# Fitting a minibinder to a peptidyl carrier protein

A serine at the start of a helix was the landmark of this binding site, with a stretch of nonpolar side chains beside it and charged residues around the rim. The target was a type II peptidyl carrier protein (PCP) from Actinomycetes, and the binder was a 92-residue minibinder with three helices.

Target sequence: MSTVSDTAAGSSLEEKVTRIWTGVLGTSGEEGATFIELGGQSVSAVRIATRIQEELDIWVDIGVLFDDPDLPTFIAAVVRTADAAGGEGSGTQ

Starting binder sequence: SFLEEARLRRRLKREAREFIEELKEAHERLTKRYLIDRKREFESGEINKKEYESHLRKEPNFTRNFPREIEQQLKAIEEMDVKQLEKFLDNN

Predicted starting complex, target first:
């Protein structure tokens, strides 16, 4: 039985974000290819953000995609969002 | 059979249209959240007025084509066969 969730949450998250990005845009593209260069549009942005929310429970700001990121830049934003929600939000019991 | 395939195609088209409706709802939620967050950042002093106004212009420039893109997808869905519909739904 292969487990998807390893102890390295960052690398597992990065793989999941990559899968969503590639699945919606239809290609992983060349290094440095940006969202728009890969054919991204308004529908693509909503699909990516929605799948990140539904599958990963991370409420990424869709504005990140408005800035036409490449995949590494998008991954970093998702990771940053996840860290902010989990690490600092533990003020309640 | 032709009848079984026709029923399957009809069901898949309904599911594809339902996905499009969910996408429209998601677009509305994500856009509202974006604007609320930028307003909150402006009111807190995290971004200045010039930055805030830049974000407000960026949103409609990016999303203006969403209704047209949706109409194009709905039109395509009506013409898809079972294999195309299954691929569409598999890609979400």
């Amino acid at each position: 039985m292969s487990t998807v969730s390893d102890t390295a949450a960052g690398s597992s998250l990065e793989e999941k974000v990559t899968r969503i990005w590639t699945g919606v845009l239809g290609t992983s593209g060349e290094e440095g290819a940006t969202f728009i260069e890969l054919g991204g549009q308004s529908v693509s942005a909503v699909r990516i953000a929605t799948r990140i929310q539904e599958e990963l429970d991370i409420w990424v700001d869709i504005g990140v995609l408005f800035d036409d990121p490449d995949l590494p830049t998008f991954i970093a934003a998702v990771v940053r969002t996840a860290d902010a929600a989990g690490g600092e939000g533990s003020g309640t019991q | 059979s032709f009848l079984e395939e026709a029923r399957l195609r009809r069901r898949l088209k309904r599911e594809a249209r339902e996905f499009i409706e969910e996408l429209k709802e998601a677009h509305e939620r994500l856009t509202k959240r974006y604007l609320i967050d930028r307003k909150r950042e402006f009111e807190s002093g995290e971004i200045n007025k010039k930055e805030y106004e830049s974000h407000l212009r960026k949103e409609p420039n990016f999303t203006r084509n969403f209704p047209r893109e949706i109409e194009q997808q709905l039109k395509a869905i009506e013409e898809m066969d079972v294999k195309q519909l299954e691929k569409f739904l598999d890609n979400n």

All structures and changes in binding described here were computed, not measured.

In the starting model, the binder's second helix laid Phe62, Phe66 and Glu69 around that serine, target Ser42. Its first helix ran past target Arg47, Val46, Ile62 and Phe66, and its C-terminal end also reached target Arg47. Note that each chain had its own Phe66. Every variant was made from, and compared with, the best design up to that point, called the baseline.

## 1. F19Y and E69D

F19Y with E69D made predicted binding stronger. Binder Phe19, in the first helix, had rested against target Arg47; tyrosine kept that contact and added a hydrogen bond, as its hydroxyl group allows. In the second helix, the shorter Asp69 still met target Gln41 and Val43 but lost glutamate's hydrogen bonds to the backbone of Ser42 and Val43. Binder Asp37 also came near the similarly charged target Asp61.

Of these changes, the tyrosine's hydrogen bond looked the most helpful, although the paired edits left that an inference. Both entered the baseline.

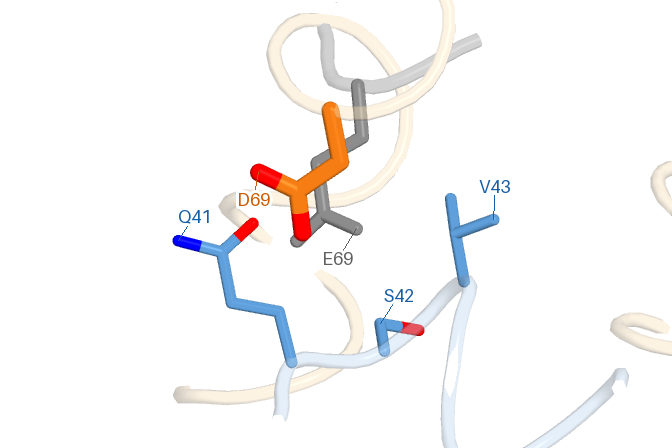
E69D beside target Gln41, Ser42 and Val43, with the old side chain in gray, the new one in orange and target residues in blue. Each close-up shows one of several predicted models, with close polar atoms joined by dashes; the text goes by what most predictions agree on, which may be fewer bonds.

## 2. Y19F and K32T

The Y19F and K32T variant was expected to bind more weakly than the baseline. Removing the hydroxyl from binder position 19 removed the hydrogen bond to target Arg47, while the ring stayed in contact. Position 32, further along the first helix, did not consistently reach the target as lysine or threonine. The lost bond was the simplest explanation, but threonine, which suits helices less well, could also have contributed. Neither edit was kept.

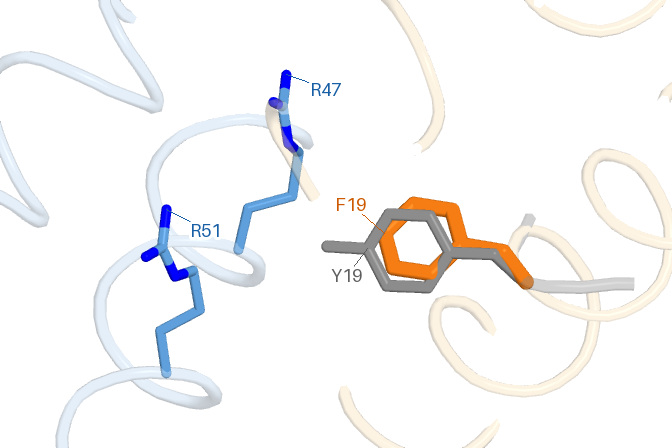
Y19F with target Arg47 and Arg51.

## 3. P60R and D69E

Against the target, the P60R and D69E variant was modelled as a better binder than the baseline. Glutamate at binder position 69 regained contact with target Ser42, along with the hydrogen bonds to the backbone of Ser42 and Val43. Backbone NH groups at the start of a helix lack their usual partners and welcome a carboxylate, and glutamate's extra methylene apparently supplied the reach.

Binder position 60 stayed outside the interface, though replacing a proline may have steadied the second helix. Both edits were carried forward, alongside Tyr19.

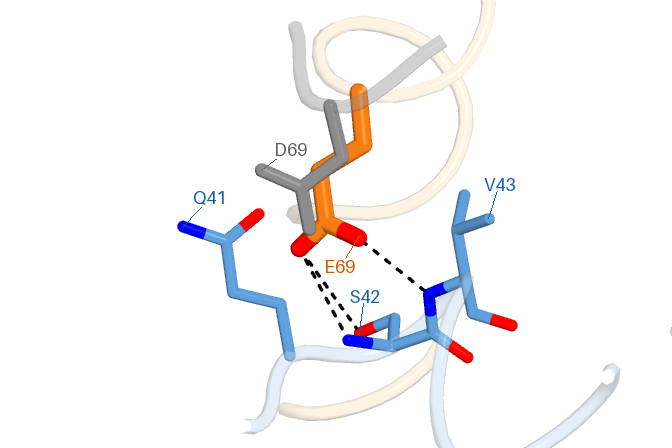
D69E next to target Gln41, Ser42 and Val43.

## 4. F62H and F66R

F62H with F66R greatly weakened predicted binding to the target. Binder Phe62 had sat against target Ser42, Ala45 and Phe66, with a backbone hydrogen bond to Ser42; histidine retained only the contact with target Phe66. Binder Phe66 had covered target Ser42 and Val43, whereas arginine merely grazed Ser42.

A new hydrogen bond from binder His27 to target Ser42 did not make up the difference. Polar side chains probably covered this largely nonpolar surface poorly, and the baseline stood.

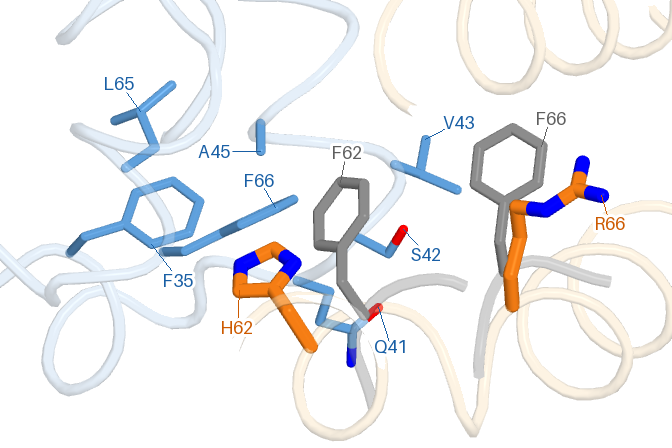
F62H and F66R among target residues including Ser42, Val43, Ala45 and Phe66.

## 5. H27V and K58R

Together, H27V and K58R made computed binding weaker. Both positions kept their partners: Val27 in the binder's first helix lay against target Val46, and Arg58 in the second preserved the salt bridge to target Asp67. Elsewhere, binder Leu23 and Phe66 gained contact with target Val46, while binder Asn92 lost its hydrogen bond to target Arg47. These mixed changes did not clearly explain the decline. The edits were dropped.

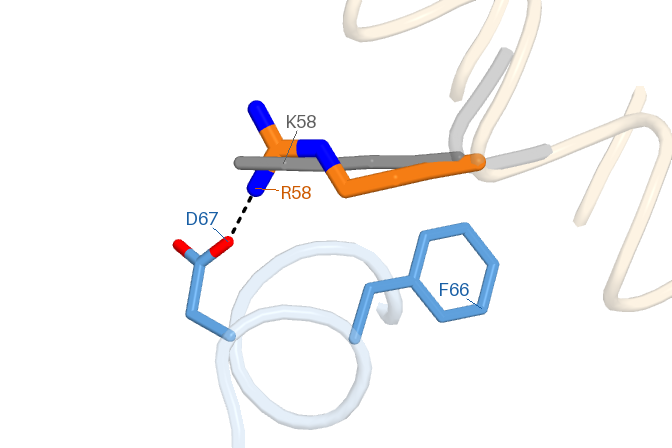
K58R near target Phe66 and Asp67.

## 6. L23Y and N91W

The L23Y and N91W variant was predicted to show weaker binding than the baseline. Binder Leu23, in the first helix, had leaned on target Arg47, and tyrosine reached Val46 as well. In the third helix, Trp91 kept asparagine's backbone hydrogen bond to target Arg51 and added contact with Gly23 and Arg51.

The larger rings thus touched more of the target without improving the design, and the contacts alone did not show why. The baseline was retained.

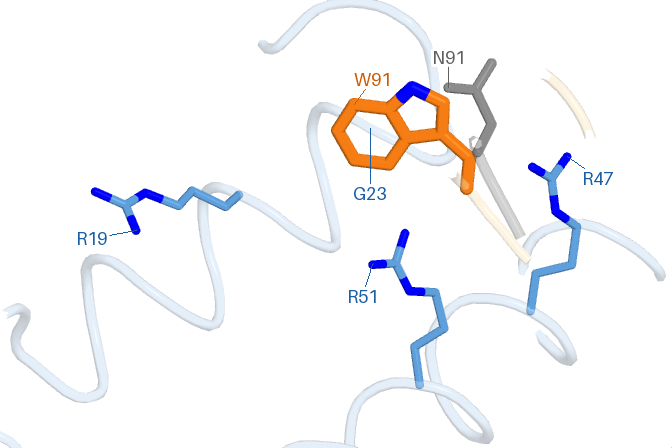
N91W with target Arg19, Gly23, Arg47 and Arg51.

## 7. Y34N, K58H and E69N

For this target, the Y34N, K58H and E69N variant was a far worse predicted binder than the baseline. Previously, binder Tyr34 had lain over target Gly63 and Phe66, Lys58 had paired with target Asp67, and Glu69 had bonded to the backbone of target Ser42 and Val43.

The edited binder could not be placed reliably on the target, so its new contacts were unknown. Removing a ring and both charges plausibly loosened several parts of the interface at once. All three edits were discarded.

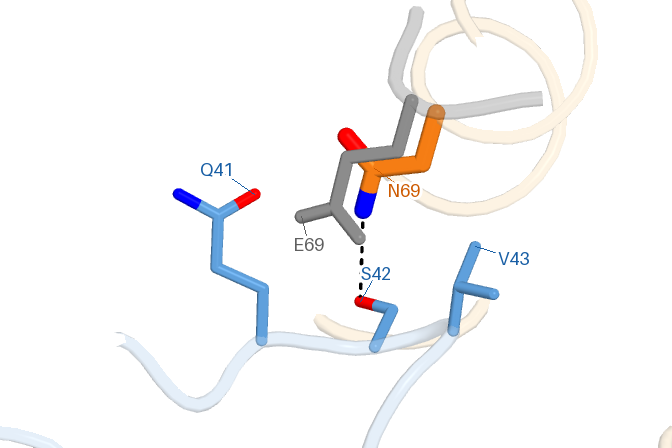
E69N shown with target Gln41, Ser42 and Val43.

## 8. L23S and A26G

L23S with A26G weakened modelled binding to the target. Both edits shrank side chains in the binder's first helix. Where Leu23 had pressed against target Arg47, serine only brushed Val43, Val46 and Arg47. Ala26 had made glancing contact with target Val46 and Thr50, and glycine kept only the former.

The loss of nonpolar surface may have mattered, as may the lower helix preference of serine and glycine. The baseline did not change.

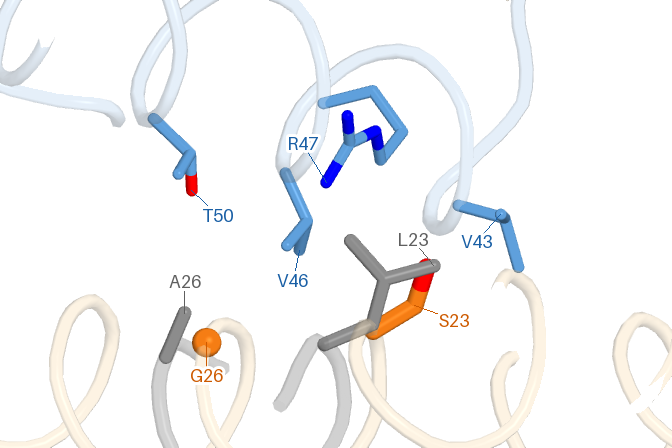
L23S and A26G opposite target Val43, Val46, Arg47 and Thr50.

## 9. F62W, F66M and F88D

F62W, F66M and F88D together made predicted binding little different. Binder Trp62 kept the backbone hydrogen bond to target Ser42 and the contact with target Phe66. It gave up target Ala45 but reached Phe35, Ile36 and Gln41, and hydrogen bonded to the backbone of target Phe66. Binder Met66 covered target Ser42 and Val43 as phenylalanine had.

Position 88, in the binder's third helix, remained outside the interface, while binder Asn92 lost its hydrogen bond to target Arg47. Large nonpolar replacements seemed tolerable at positions 62 and 66, although gains and losses might have cancelled. None was adopted.

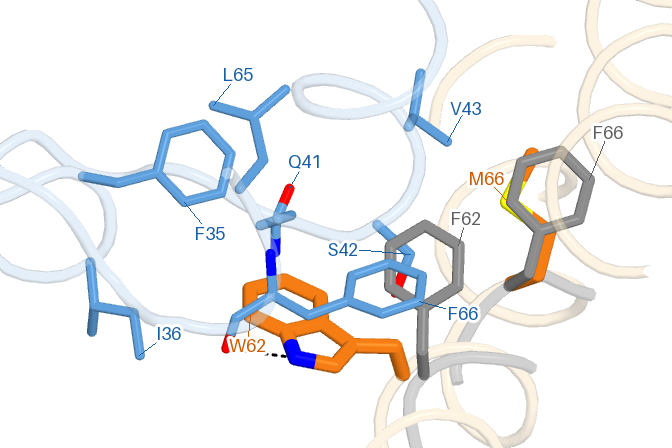
F62W and F66M amid target residues including Phe35, Ile36, Ser42, Val43 and Phe66.

## 10. F62M, E69L and Q73F

The F62M, E69L and Q73F variant was expected to show much weaker binding than the baseline. All three edits lay in the binder's second helix. Met62 kept a backbone hydrogen bond to target Ser42 and met Phe35, Ile36, Gln41 and Phe66, but left Ala45. Phe73 settled against target Val43, which glutamine had only skimmed.

Leu69 still touched target Gln41 and Val43, but its hydrocarbon side chain could not accept hydrogen bonds from the backbone. That loss was a likely cause, though the ring at position 62 and the bond from binder Asn92 to target Arg47 went too. The variant was set aside.

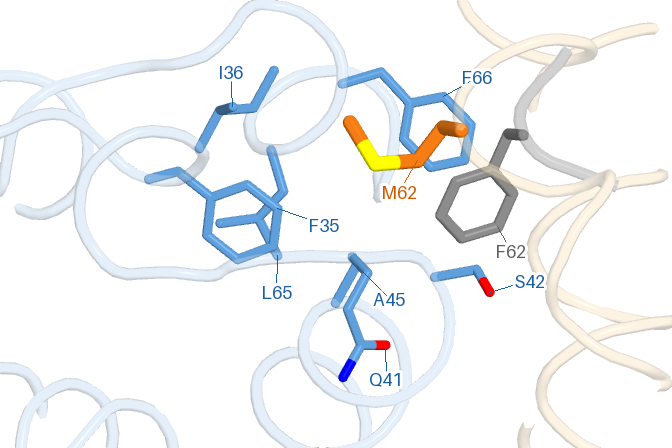
F62M among target residues including Phe35, Ile36, Ser42, Ala45 and Phe66.

## 11. L23R and F66M

Toward the target, the L23R and F66M variant was computed to be a far worse binder than the baseline. Binder Arg23 kept leucine's contact with target Arg47 and added Val46, but brought its positive charge close to that of Arg47. Binder Met66 retained target Ser42 and Val43 and also reached Val46.

Since methionine had been tolerated in variant 9, albeit with different companions, repulsion between the arginines was the likelier cause. Neither edit went forward.

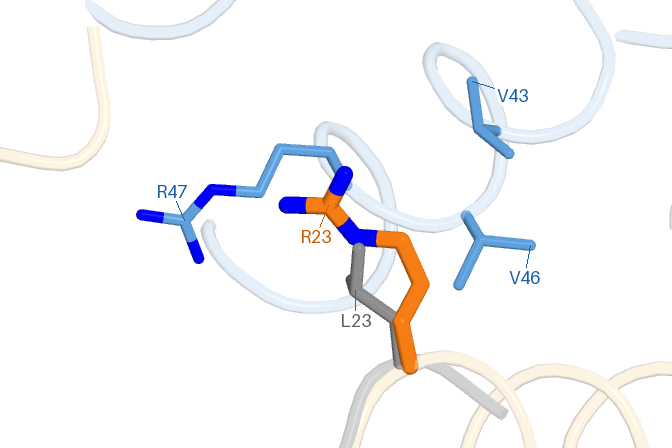
L23R beside target Val43, Val46 and Arg47.

## 12. E5R and Y19F

E5R with Y19F left predicted binding to the target essentially unchanged. Binder position 5, early in the first helix, had no lasting target partner with either charge. In this baseline's model, Tyr19 only just reached target Arg47, whereas Phe19 rested against it.

Here there was no hydrogen bond to lose, which may explain the contrast with variant 2. Any benefit from the hydroxyl seemed to depend on its surroundings. The baseline kept Glu5 and Tyr19.

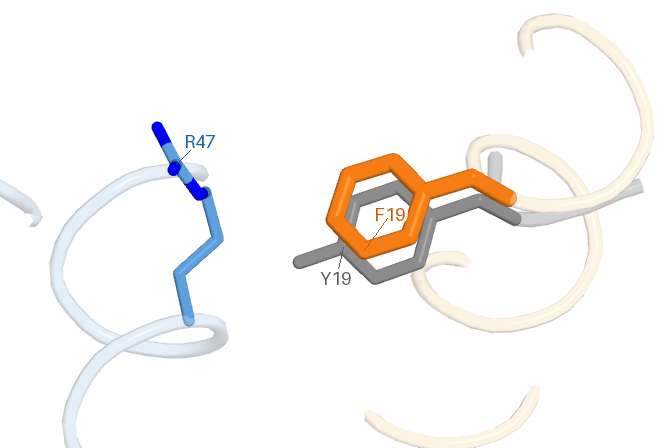
Y19F next to target Arg47.

## 13. N48T and S54E

N48T and S54E made no appreciable difference to modelled binding. Binder position 48 lay in the loop between the first two helices, and position 54 in the second helix. Neither engaged the target before or after, so a neutral result fitted these exchanges of one hydrophilic residue for another. They were not retained.

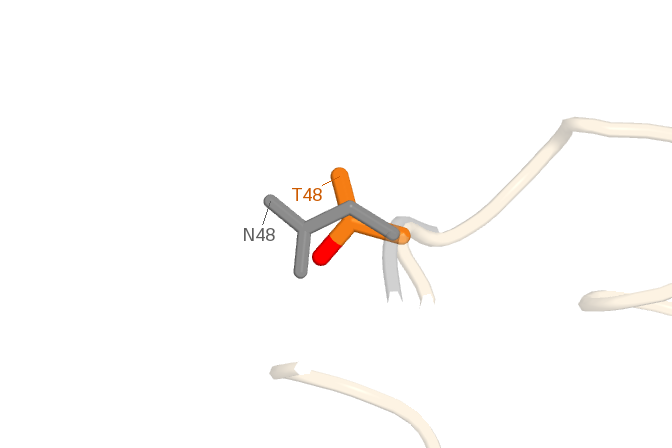
N48T, with no target residue near enough to be drawn.

## 14. E69N and I70W

The E69N and I70W variant was predicted to bind more weakly than the baseline. Binder Asn69, shorter than glutamate and uncharged, lost the hydrogen bonds to the backbone of target Ser42 and Val43 and hardly reached Gln41 and Val43. Next to it, Ile70 had fitted against target Val43, but the bulkier tryptophan only grazed it.

Binder Phe66 gained contact with target Val46, yet the looser hold around Val43 probably outweighed this. The baseline stayed in place.

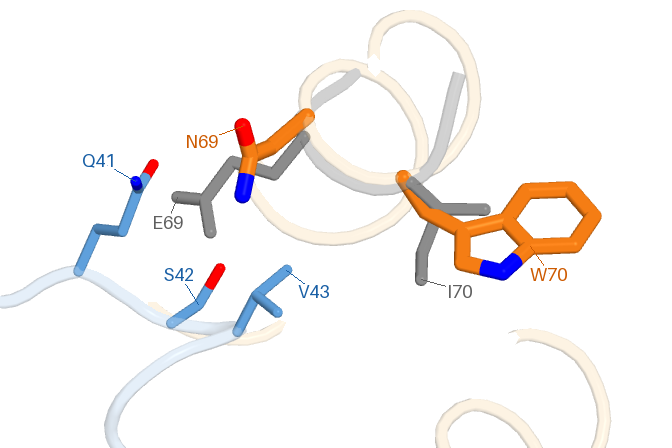
E69N and I70W with target Gln41, Ser42 and Val43.

## 15. R40K, P67F and K83A

Against the target, the R40K, P67F and K83A variant was a better predicted binder than the baseline. These positions, one in each binder helix, made no persistent contact with the target in either form. Elsewhere, binder Phe66 gained contact with target Val46 and binder His27 lost it.

That shift was no sufficient explanation, since Phe66 had gained the same contact in variants 5 and 14. Proline lacks the backbone NH that a helix uses, so replacing Pro67 may have regularized the segment bearing binder Phe66 and Glu69, but the edit was never tested alone. All three joined the baseline.

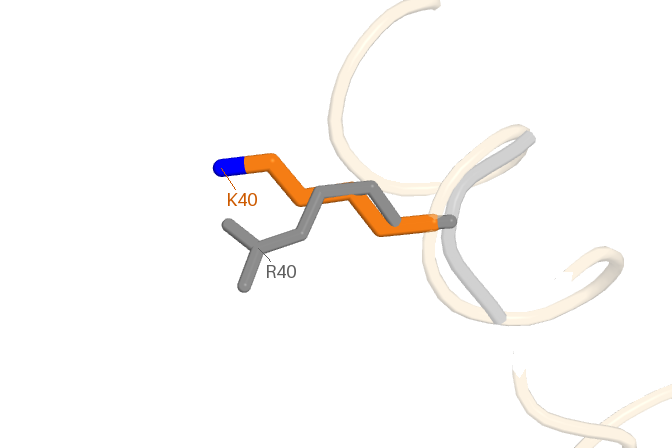
R40K, with no target residue within drawing distance.

## 16. Y34I, N65G and E69L

Y34I, N65G and E69L sharply weakened computed binding to the target. Binder Tyr34, in the first helix, had spanned target Ile62, Gly63 and Phe66, whereas isoleucine reached only Ile62. Leu69 again forfeited the hydrogen bonds to the backbone of target Ser42 and Val43. Gly65 brushed target Ser42 as asparagine had, but may have made the second helix more flexible.

Binder Ala26 and His27 gained contact with target Thr50 and Val46, respectively, while Ile70 lost target Val43. The losses at binder positions 34 and 69 probably dominated, and the edits were rejected.

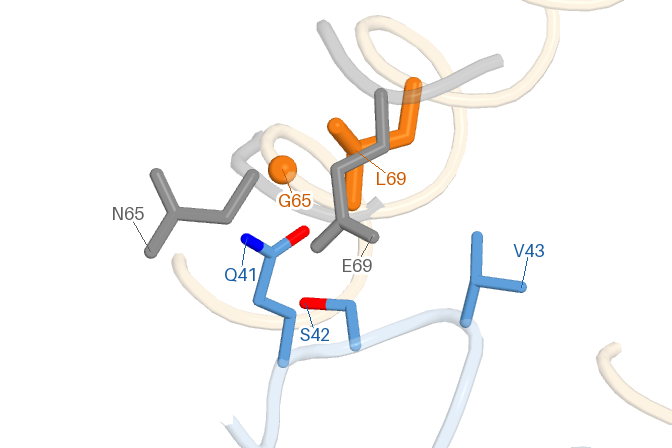
E69L and N65G near target Gln41, Ser42 and Val43.

## The final design and what the target preferred

The best design overall was variant 15, which differed from the start by F19Y, R40K, P60R, P67F and K83A. It was predicted to bind far better than the starting design, and its interface was modelled with confidence.

Final binder sequence: SFLEEARLRRRLKREAREYIEELKEAHERLTKRYLIDRKKEFESGEINKKEYESHLRKERNFTRNFFREIEQQLKAIEEMDVAQLEKFLDNN

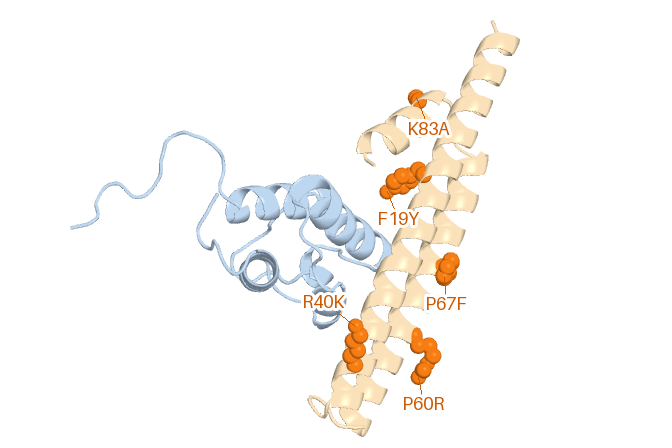
The whole final complex, with the target in pale blue, the binder in pale orange and side chains that differ from the start as orange spheres.

The predictions favored glutamate at binder position 69, where it reached the backbone of target Ser42 and Val43 as aspartate, asparagine and leucine did not. Beside it, they favored large nonpolar side chains at binder positions 62 and 66, with phenylalanines retained and a tryptophan and methionine pair tolerated. Binder Leu30, Tyr34 and Ile70 extended that cover. At the rim, binder Arg38 and Lys58 paired with target Asp61 and Asp67, while an aromatic residue at position 19 and the binder's C-terminal end met target Arg47. Leu30 and Arg38 were never edited, so their roles rested on the models alone.

Designs fared worse in the predictions with polar residues at binder positions 62 and 66, a positive charge at position 23 beside target Arg47, or smaller side chains at positions 23, 26 and 34. Extra bulk was no reliable gain, whereas both variants that removed a proline from the second helix improved. Because edits always came in groups, these preferences remained inferences, but together they favored a regular helix presenting nonpolar cover and a well-placed glutamate around target Ser42.